# Minibinder design review: a gamma-glutamylcyclotransferase AIG2-like protein

The target is the gamma-glutamylcyclotransferase AIG2-like domain-containing protein from Croceicoccus mobilis.

Target sequence: MMGRPGLVFVYGTLLAGSGTPANLWLEQRSAALGAASVPGRMIAIPTRLGWYPALLPARNPRQRVHGMLMRLDFRPGDWRWLDHYEGVEYRLSRIWAAGRAVHAYRWAAAIPKGAMPIKQGDFLRWLGETGRQPYCEPPPRHQARSRPFDRA

Starting binder sequence: SLFDEAARVAALVLAKLGDPNLEFMIFMDEDDDDDDDDDDIEIYYINKDGVKQITFSELKKLLQ

The predicted pose of the binder on its target:
């Protein structure tokens, strides 16, 4: 029962269309099952390397986070990579919504200065409308040298 | 597990009430699945009027 999940909801830099190395890494180890949304609010988190979104509990019934359900084909090392990529500010949670149970990385830290609401709950649309860049970091073989800031 | 039971009860409440505007969202962090403290589960009752965090006991009472 406590095994790592096979079904994850992604809503940020791991999405197809983000143009990030993280998405390329994930695509090799998963299959998209379809677009989905969950109740919640989305904020954009600024970093020196670009923006990534955060999932927070909804404050009103109209707030939704849009993303993709992914069926994972992970080995244990892949989970360590993904946990490292997400860092300490996110926490993997089981989520029940819309009649199904999935996993997602939700925001589990204080909201940093400079965070911006993404009112439509759609990260890729927000990037297109604002011209901002998604957070980009290389896969873990190289990332271990370049990611000390994710350990804040 | 507490998460699975809460999800099952939420599904039954939705079926009983039949309210298309009612939705639940349940969170349980993966590392807190040891069941030492019921406070580790978060349940949100969502309808057209707003969003309210409720307890598992409150969720079960909606089946009465």
């Amino acid at each position: 029962m406590m095994g790592r999940p096979g079904l994850v909801f992604v809503y940020g830099t791991l999405l197809a269309g983000s143009g990030t190395p993280a998405n390329l890494w994930l695509e090799q180890r998963s299959a998209a099952l379809g677009a989905a949304s969950v109740p919640g609010r989305m904020i954009a988190i600024p970093t020196r390397l670009g923006w990534y979104p955060a999932l927070l509990p909804a404050r009103n019934p109209r707030q939704r986070v849009h993303g993709m359900l992914m069926r994972l084909d992970f080995r244990p090392g892949d989970w360590r990579w993904l946990d490292h990529y997400e860092g300490v500010e996110y926490r993997l949670s089981r989520i029940w919504a819309a009649g199904r149970a999935v996993h997602a990385y939700r925001w589990a830290a204080a909201i940093p200065k400079g965070a911006m609401p993404i009112k439509q709950g759609d990260f890729l649309r927000w990037l297109g409308e604002t011209g901002r860049q998604p957070y980009c970091e290389p896969p873990p073989r190289h990332q271990a040298r370049s990611r000390p800031f994710d350990r804040a | 597990s507490l998460f699975d039971e809460a999800a099952r009860v939420a599904a039954l409440v939705l079926a009983k009430l039949g309210d298309p505007n009612l939705e639940f969202m349940i969170f349980m962090d993966e590392d807190d699945d040891d069941d030492d403290d019921d406070d580790d589960i978060e349940i949100y009752y969502i309808n057209k009027d707003g969003v309210k965090q409720i307890t598992f006991s409150e969720l079960k009472k909606l089946l009465q």

All structures and effects of sequence changes described here come from computational prediction, and none is measured.

## The binder's first strand and its neighbours

Trial 1 applies p.Phe27Trp + p.Asp29Trp, and the result is a better predicted binder than the starting design. Both positions lie on the binder's first strand. Trp27 keeps the phenylalanine's contacts with target Ile95 and Arg106 and also reaches Leu55, Leu56 and Pro57. Trp29 gives up the aspartate's salt bridges to target Arg91 and Arg106 and its hydrogen bond to Ser93, instead lying against those residues and Ala108. Binder Met28 gains a backbone hydrogen bond to target Ser93. Broader packing may explain the gain, though neither edit is tested alone. Both are carried forward in what becomes the current lead.

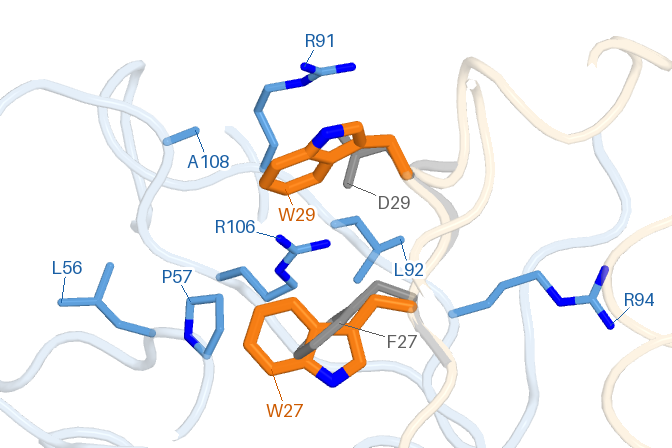
p.Phe27Trp + p.Asp29Trp near target Pro57, Arg91, Arg106 and Ala108, with old side chains gray, new ones orange and target residues blue. Here and below, any dashes link polar atoms that lie close in one sampled model; only those that persist from model to model count as bonds in the text.

Trial 2, p.Trp29Leu + p.Asp33Gln, yields a predicted binder on a par with the current lead. Leu29 covers less of the target, resting on Arg106 and making a backbone hydrogen bond to Arg91, while binder Trp27 trades target Leu56 and Pro57 for Ser93. Position 33, in the second helix, has no steady contact either way. The large ring at 29 appears replaceable, but neither edit is kept.

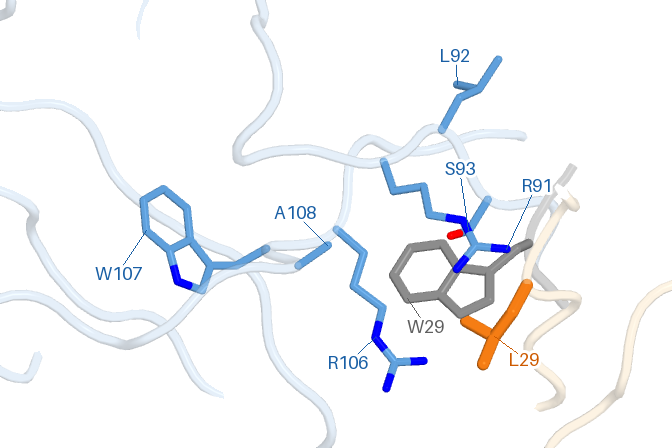
p.Trp29Leu with target Arg91, Ser93, Arg106 and Ala108.

With p.Glu30Ser in trial 3, the design is neither a better nor a poorer predicted binder, and Glu30 stays. This second-helix residue loses its hydrogen bond to target His103, while the serine hydrogen-bonds to the backbone of Leu92 and touches Arg94. The backbone pairing with Leu92 survives, and may matter more than the side chain.

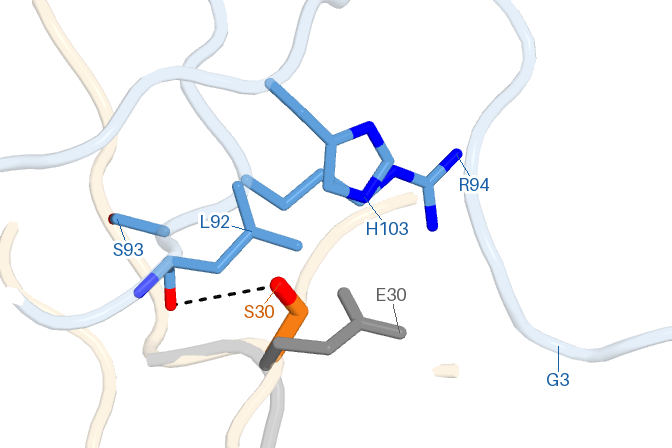
p.Glu30Ser with target Leu92, Arg94 and His103.

Trial 4 combines p.Ile26Val + p.Trp29Glu and gives a comparable predicted binder, so the current lead stands. Val26 retains the isoleucine's backbone pairing and packing with target Trp96. Glu29 contacts only target Arg91, now through a salt bridge, and binder Met28 loses its bond to Ser93. The charge pair may offset the reduced packing.

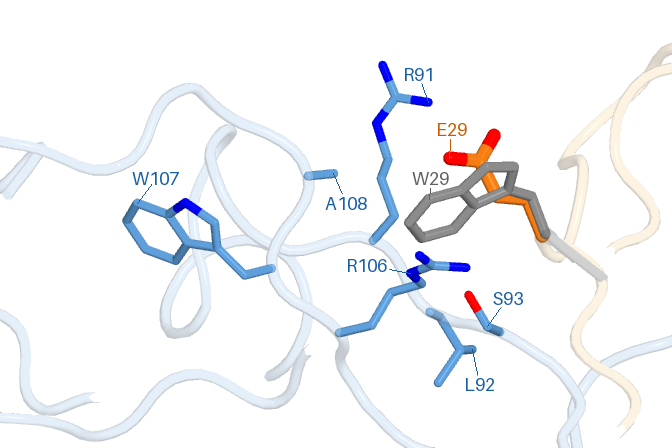
p.Trp29Glu with target Arg91, Ser93, Arg106 and Ala108.

In trial 5, p.Met25Phe leaves the design about as good a predicted binder and is not retained. On the first strand, Met25 sits against target Val38, Pro39 and Ile95; the phenylalanine exchanges Val38 for Ala97. Binder Met28 again loses its bond to target Ser93. This nonpolar patch seems to accept either a flexible chain or a ring.

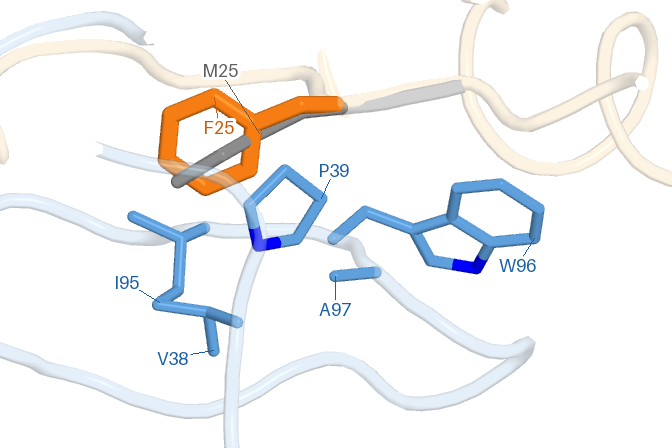
p.Met25Phe with target Val38, Pro39, Ile95 and Ala97.

Trial 6 takes p.Ile26Val alone, producing a similar predicted binder. Both residues are branched, suit a strand, and pair with and lean on target Trp96, so the isoleucine's extra carbon apparently adds little. The current lead keeps Ile26.

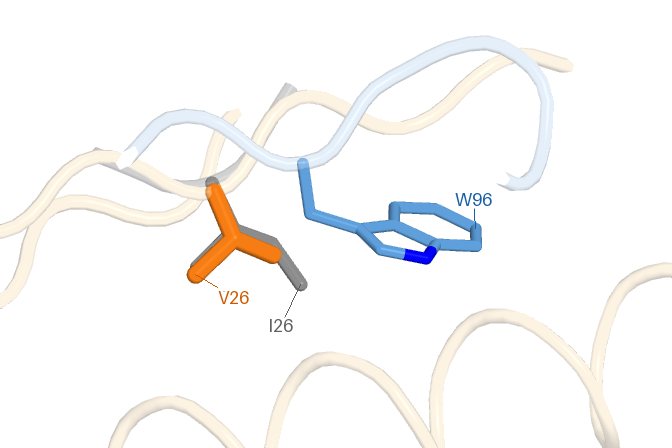
p.Ile26Val beside target Trp96.

## Around target Trp96 and Ile95

Trial 7 introduces p.Ala10Lys + p.Phe24Thr, making a far poorer predicted binder, and both edits are dropped. In the current lead, Ala10 on the first helix and Phe24 on the first strand both nestle against target Trp96. The variant cannot be placed reliably on the target, so its contacts are unknown. A long charged chain may fit badly beside the indole ring, or losing Phe24 may disrupt the binder's own packing; the trial cannot separate these possibilities.

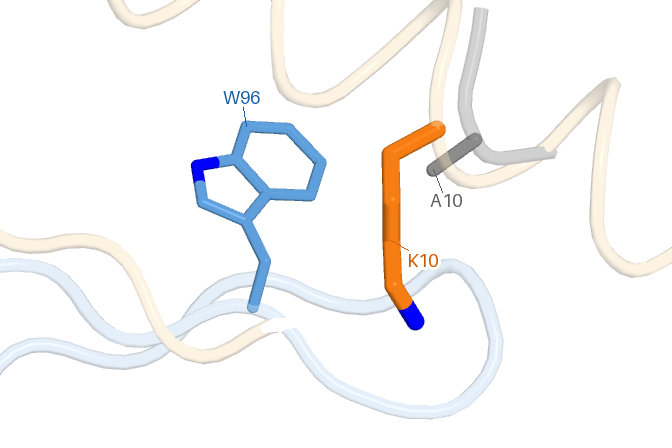
p.Ala10Lys beside target Trp96.

Trial 8, p.Trp27Met, gives a better predicted binder and becomes the current lead, carrying Met27 and Trp29. The methionine keeps the tryptophan's contacts with target Pro57, Ile95 and Arg106 but no longer reaches Leu55 or Leu56. Contacts alone do not explain the improvement. A slimmer, flexible nonpolar chain may settle into this space more easily than a rigid ring.

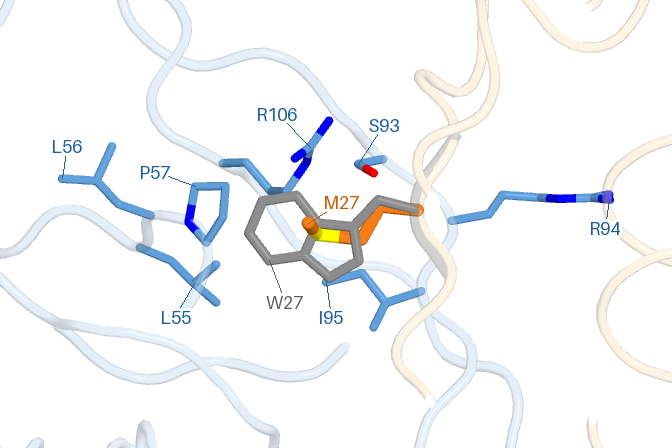
p.Trp27Met with target Leu55, Leu56, Pro57, Ile95 and Arg106.

## The second helix and nearby positions

After p.Asp31Thr in trial 9, the design is an essentially equivalent predicted binder, and the edit is set aside. Asp31, in the acidic second helix, forms a salt bridge with target Arg91, whereas the threonine only grazes Met2. Binder Phe24 also loses contact with target Trp96. The bridge seems dispensable, perhaps because binder Asp32 pairs with the same arginine in the current lead.

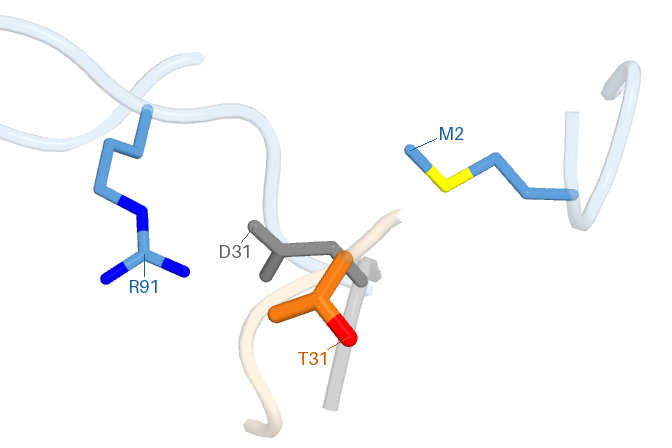
p.Asp31Thr with target Met2 and Arg91.

Trial 10 pairs p.Asp4Asn + p.Met28Leu for a predicted binder level with the current lead, and neither is adopted. Asn4, on the first helix, loses the aspartate's salt bridge to target Arg94. Leu28, on the first strand, preserves the hydrogen bonds to target Ser93 and Arg94, as expected for bonds made by the binder's backbone. Binder Leu14 and Phe24 slip away from target Trp96 while Glu30 gains packing on His103, with little net effect.

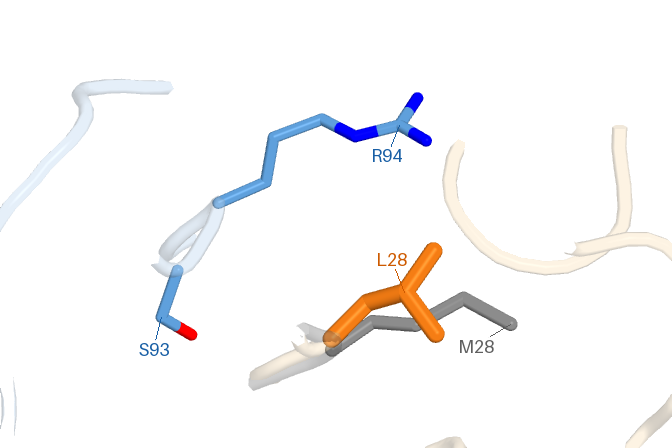
p.Met28Leu with target Ser93 and Arg94.

The p.Asp32Glu variant of trial 11 is much the same as a predicted binder, so Asp32 remains. Either acid forms a salt bridge from the second helix to target Arg91, whose long, mobile side chain can probably accommodate the difference in reach.

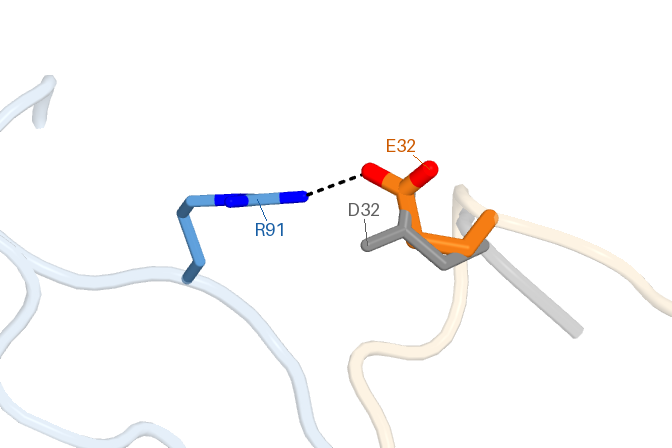
p.Asp32Glu beside target Arg91.

## The first helix and the strand beside it

Trial 12 applies p.Ala7Ile + p.Glu23Trp and produces a poorer predicted binder, which is discarded. Ile7 still meets target Trp96 from the first helix, but binder Ala11, Leu14 and Phe24 lose touch with that ring. On the first strand, Trp23 gives up the glutamate's salt bridge to target Arg64 and its packing on Pro39, merely brushing those residues and Pro61. Extra bulk at 7 may hold the helix away, or the lost charge pair may be responsible.

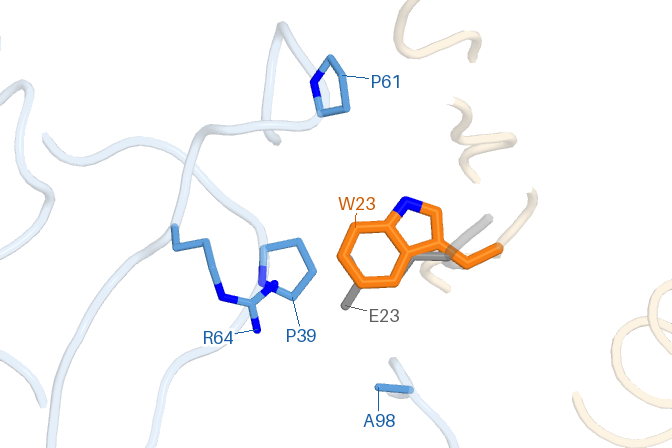
p.Glu23Trp with target Pro39, Pro61 and Arg64.

A poorer predicted binder also comes from p.Ala7Arg + p.Trp29Asp in trial 13, leaving the current lead unchanged. Arg7 contacts target Trp96, as the alanine does. Asp29 regains its bonds to target Ser93 and Arg106 but covers less surface than the tryptophan. Along the strand, binder Met25 loses target Val38, Met27 loses Pro57 and Met28 loses Ser93. Both enlargements at 7 accompany a decline, which suggests limited room, although neither is isolated.

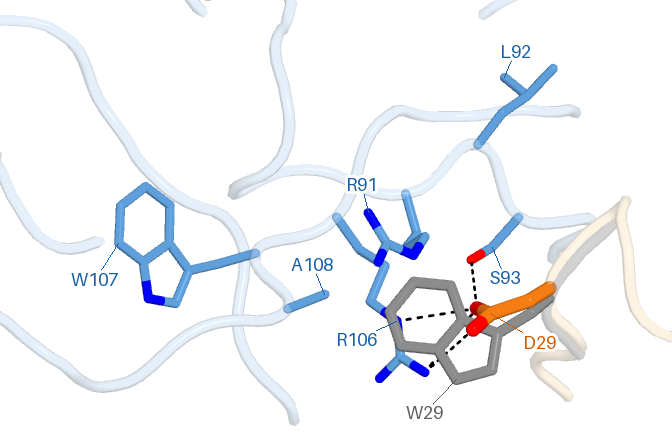
p.Trp29Asp with target Arg91, Ser93, Arg106 and Ala108.

In trial 14, p.Ala10Asp alone makes a far poorer predicted binder and is rejected. The binder shifts: Asp10 leaves target Trp96 for a salt bridge with Arg94, and binder Phe3 loses Arg94, Ile95 and Trp96. New contacts from binder Val13 and the Phe24 backbone to target Trp96 do not compensate. Together with the Lys10 variant, this suggests that the spot beside the indole suits a small nonpolar residue and tolerates charge badly.

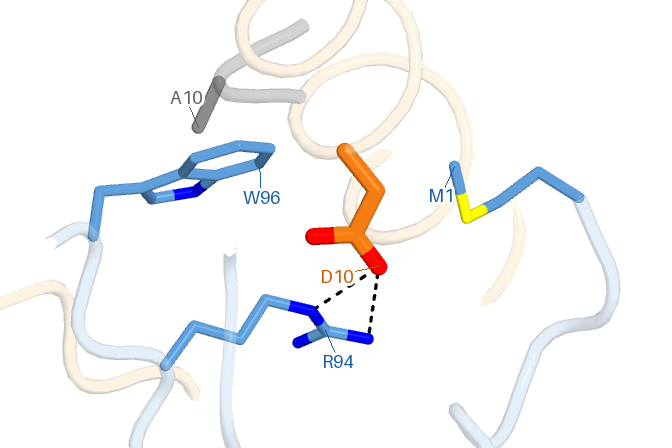
p.Ala10Asp with target Arg94 and Trp96, with the old binder laid onto the new pose.

## Sites across the interface

Trial 15 brings p.Met27Phe + p.Glu30Lys, a poorer predicted binder that is not pursued. Phe27 keeps the methionine's partners and adds target Leu55. Lys30 retains the pairing with target Leu92, loses His103 and Arg94, and hydrogen-bonds to the backbone of Gly3. A ring at 27 may fit less well, as trial 8 suggests. Since serine is tolerated at 30, any cost there more likely reflects lysine's length or its positive charge near the target's arginines than the lost His103 bond.

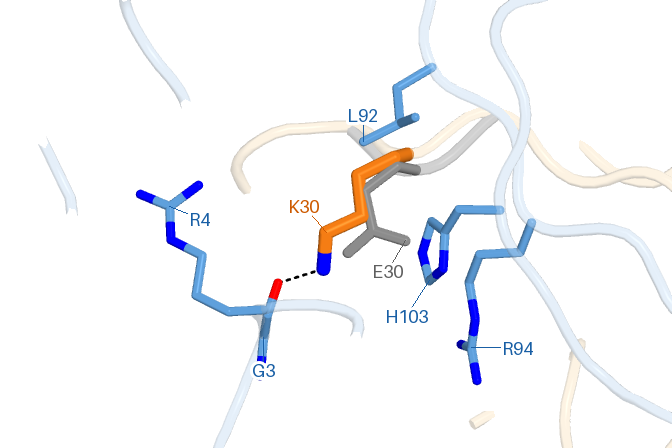
p.Glu30Lys with target Gly3, Arg4, Leu92, Arg94 and His103.

Trial 16, p.Asn47Phe, is no better or poorer a predicted binder and is left out. Both side chains on this second-strand position only skim target Pro61, so the ring apparently finds little to pack against. Binder Phe24 loses contact with target Trp96, again without evident cost.

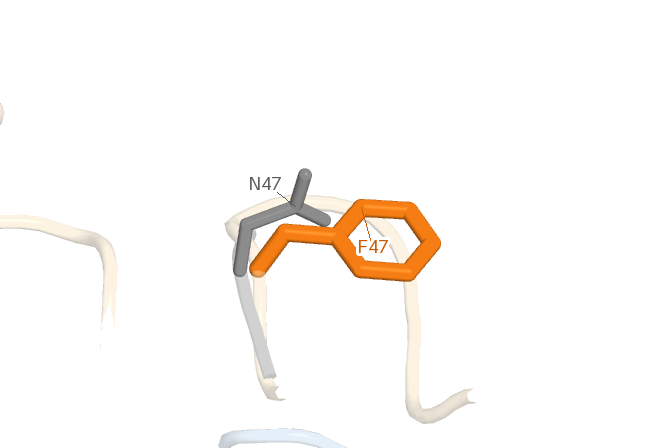
p.Asn47Phe, with no target residue near enough to draw.

With p.Phe3Ser + p.Ala11Asp, trial 17 gives a poorer predicted binder, and the current lead is retained. On the first helix, Phe3 spans target Arg94, Ile95, Trp96 and Ala101, whereas the serine scarcely reaches Arg94. Asp11 replaces the alanine's packing on Trp96 with a hydrogen bond. The binder moves, separating its Met25 from target Val38 and Pro39 and breaking the backbone pairing between its Ile26 and Trp96. Either polar replacement could unsettle this nonpolar helix face.

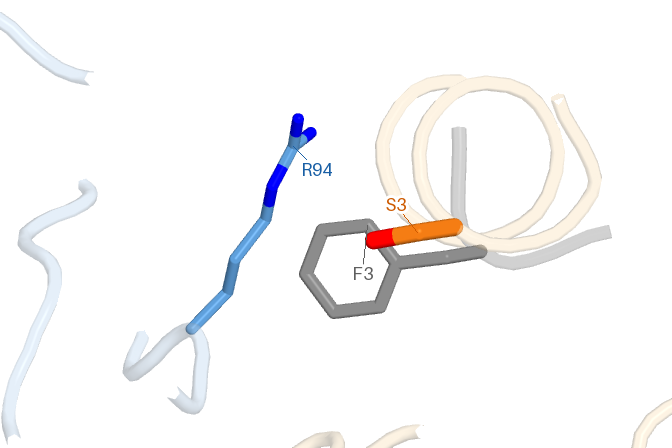
p.Phe3Ser beside target Arg94, with the old binder laid onto the new pose.

## What the predictions favor

The best design overall is that of trial 8, which differs from the start by p.Phe27Met + p.Asp29Trp. It is a far better predicted binder than the starting design, with a confidently modelled interface.

Final binder sequence: SLFDEAARVAALVLAKLGDPNLEFMIMMWEDDDDDDDDDDIEIYYINKDGVKQITFSELKKLLQ

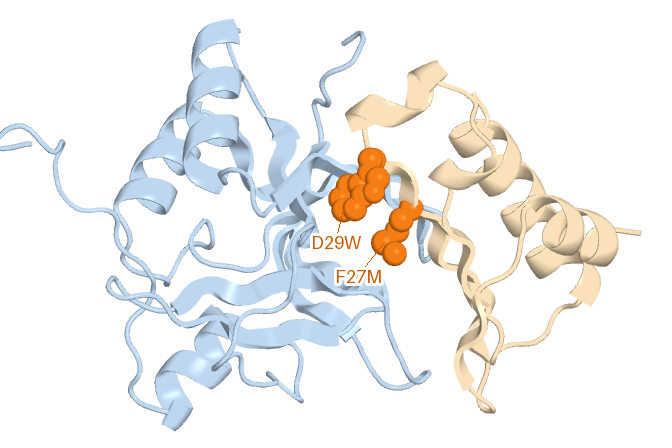
The final complex, with the target pale blue, the binder pale orange and the side chains that differ from the start as orange spheres.

The predictions favor a binder that pairs along the target's strand, with the backbones of binder positions 26, 28 and 30 bonding to target Trp96, Arg94 and Leu92. Valine at 26, leucine at 28 and serine at 30 all preserve that pairing.

They also favor a close nonpolar fit around target Trp96, supplied by binder Phe3, Ala7, Ala10, Ala11 and Ile26, with less consistent contact from Leu14 and Phe24. Ala10 has the clearest support. Evidence for the aromatic ring at 3 and small residues at 7 and 11 comes only from paired edits.

On the strand's other face, methionine is preferred to tryptophan at binder position 27, against target Pro57, Ile95 and Arg106. Position 25 accepts methionine or phenylalanine. Tryptophan at 29 covers target Arg91 and Arg106, though variants with leucine or glutamate fare similarly.

Binder acids complement the target's arginines, but the bridges from Asp4 and Asp31 appear expendable. Glu23, facing target Arg64, is worth keeping until tested alone. Above all, the predictions argue against charge at binder position 10 and, less firmly, against bulk at 7, polar replacements at 3 and 11, and lysine at 30.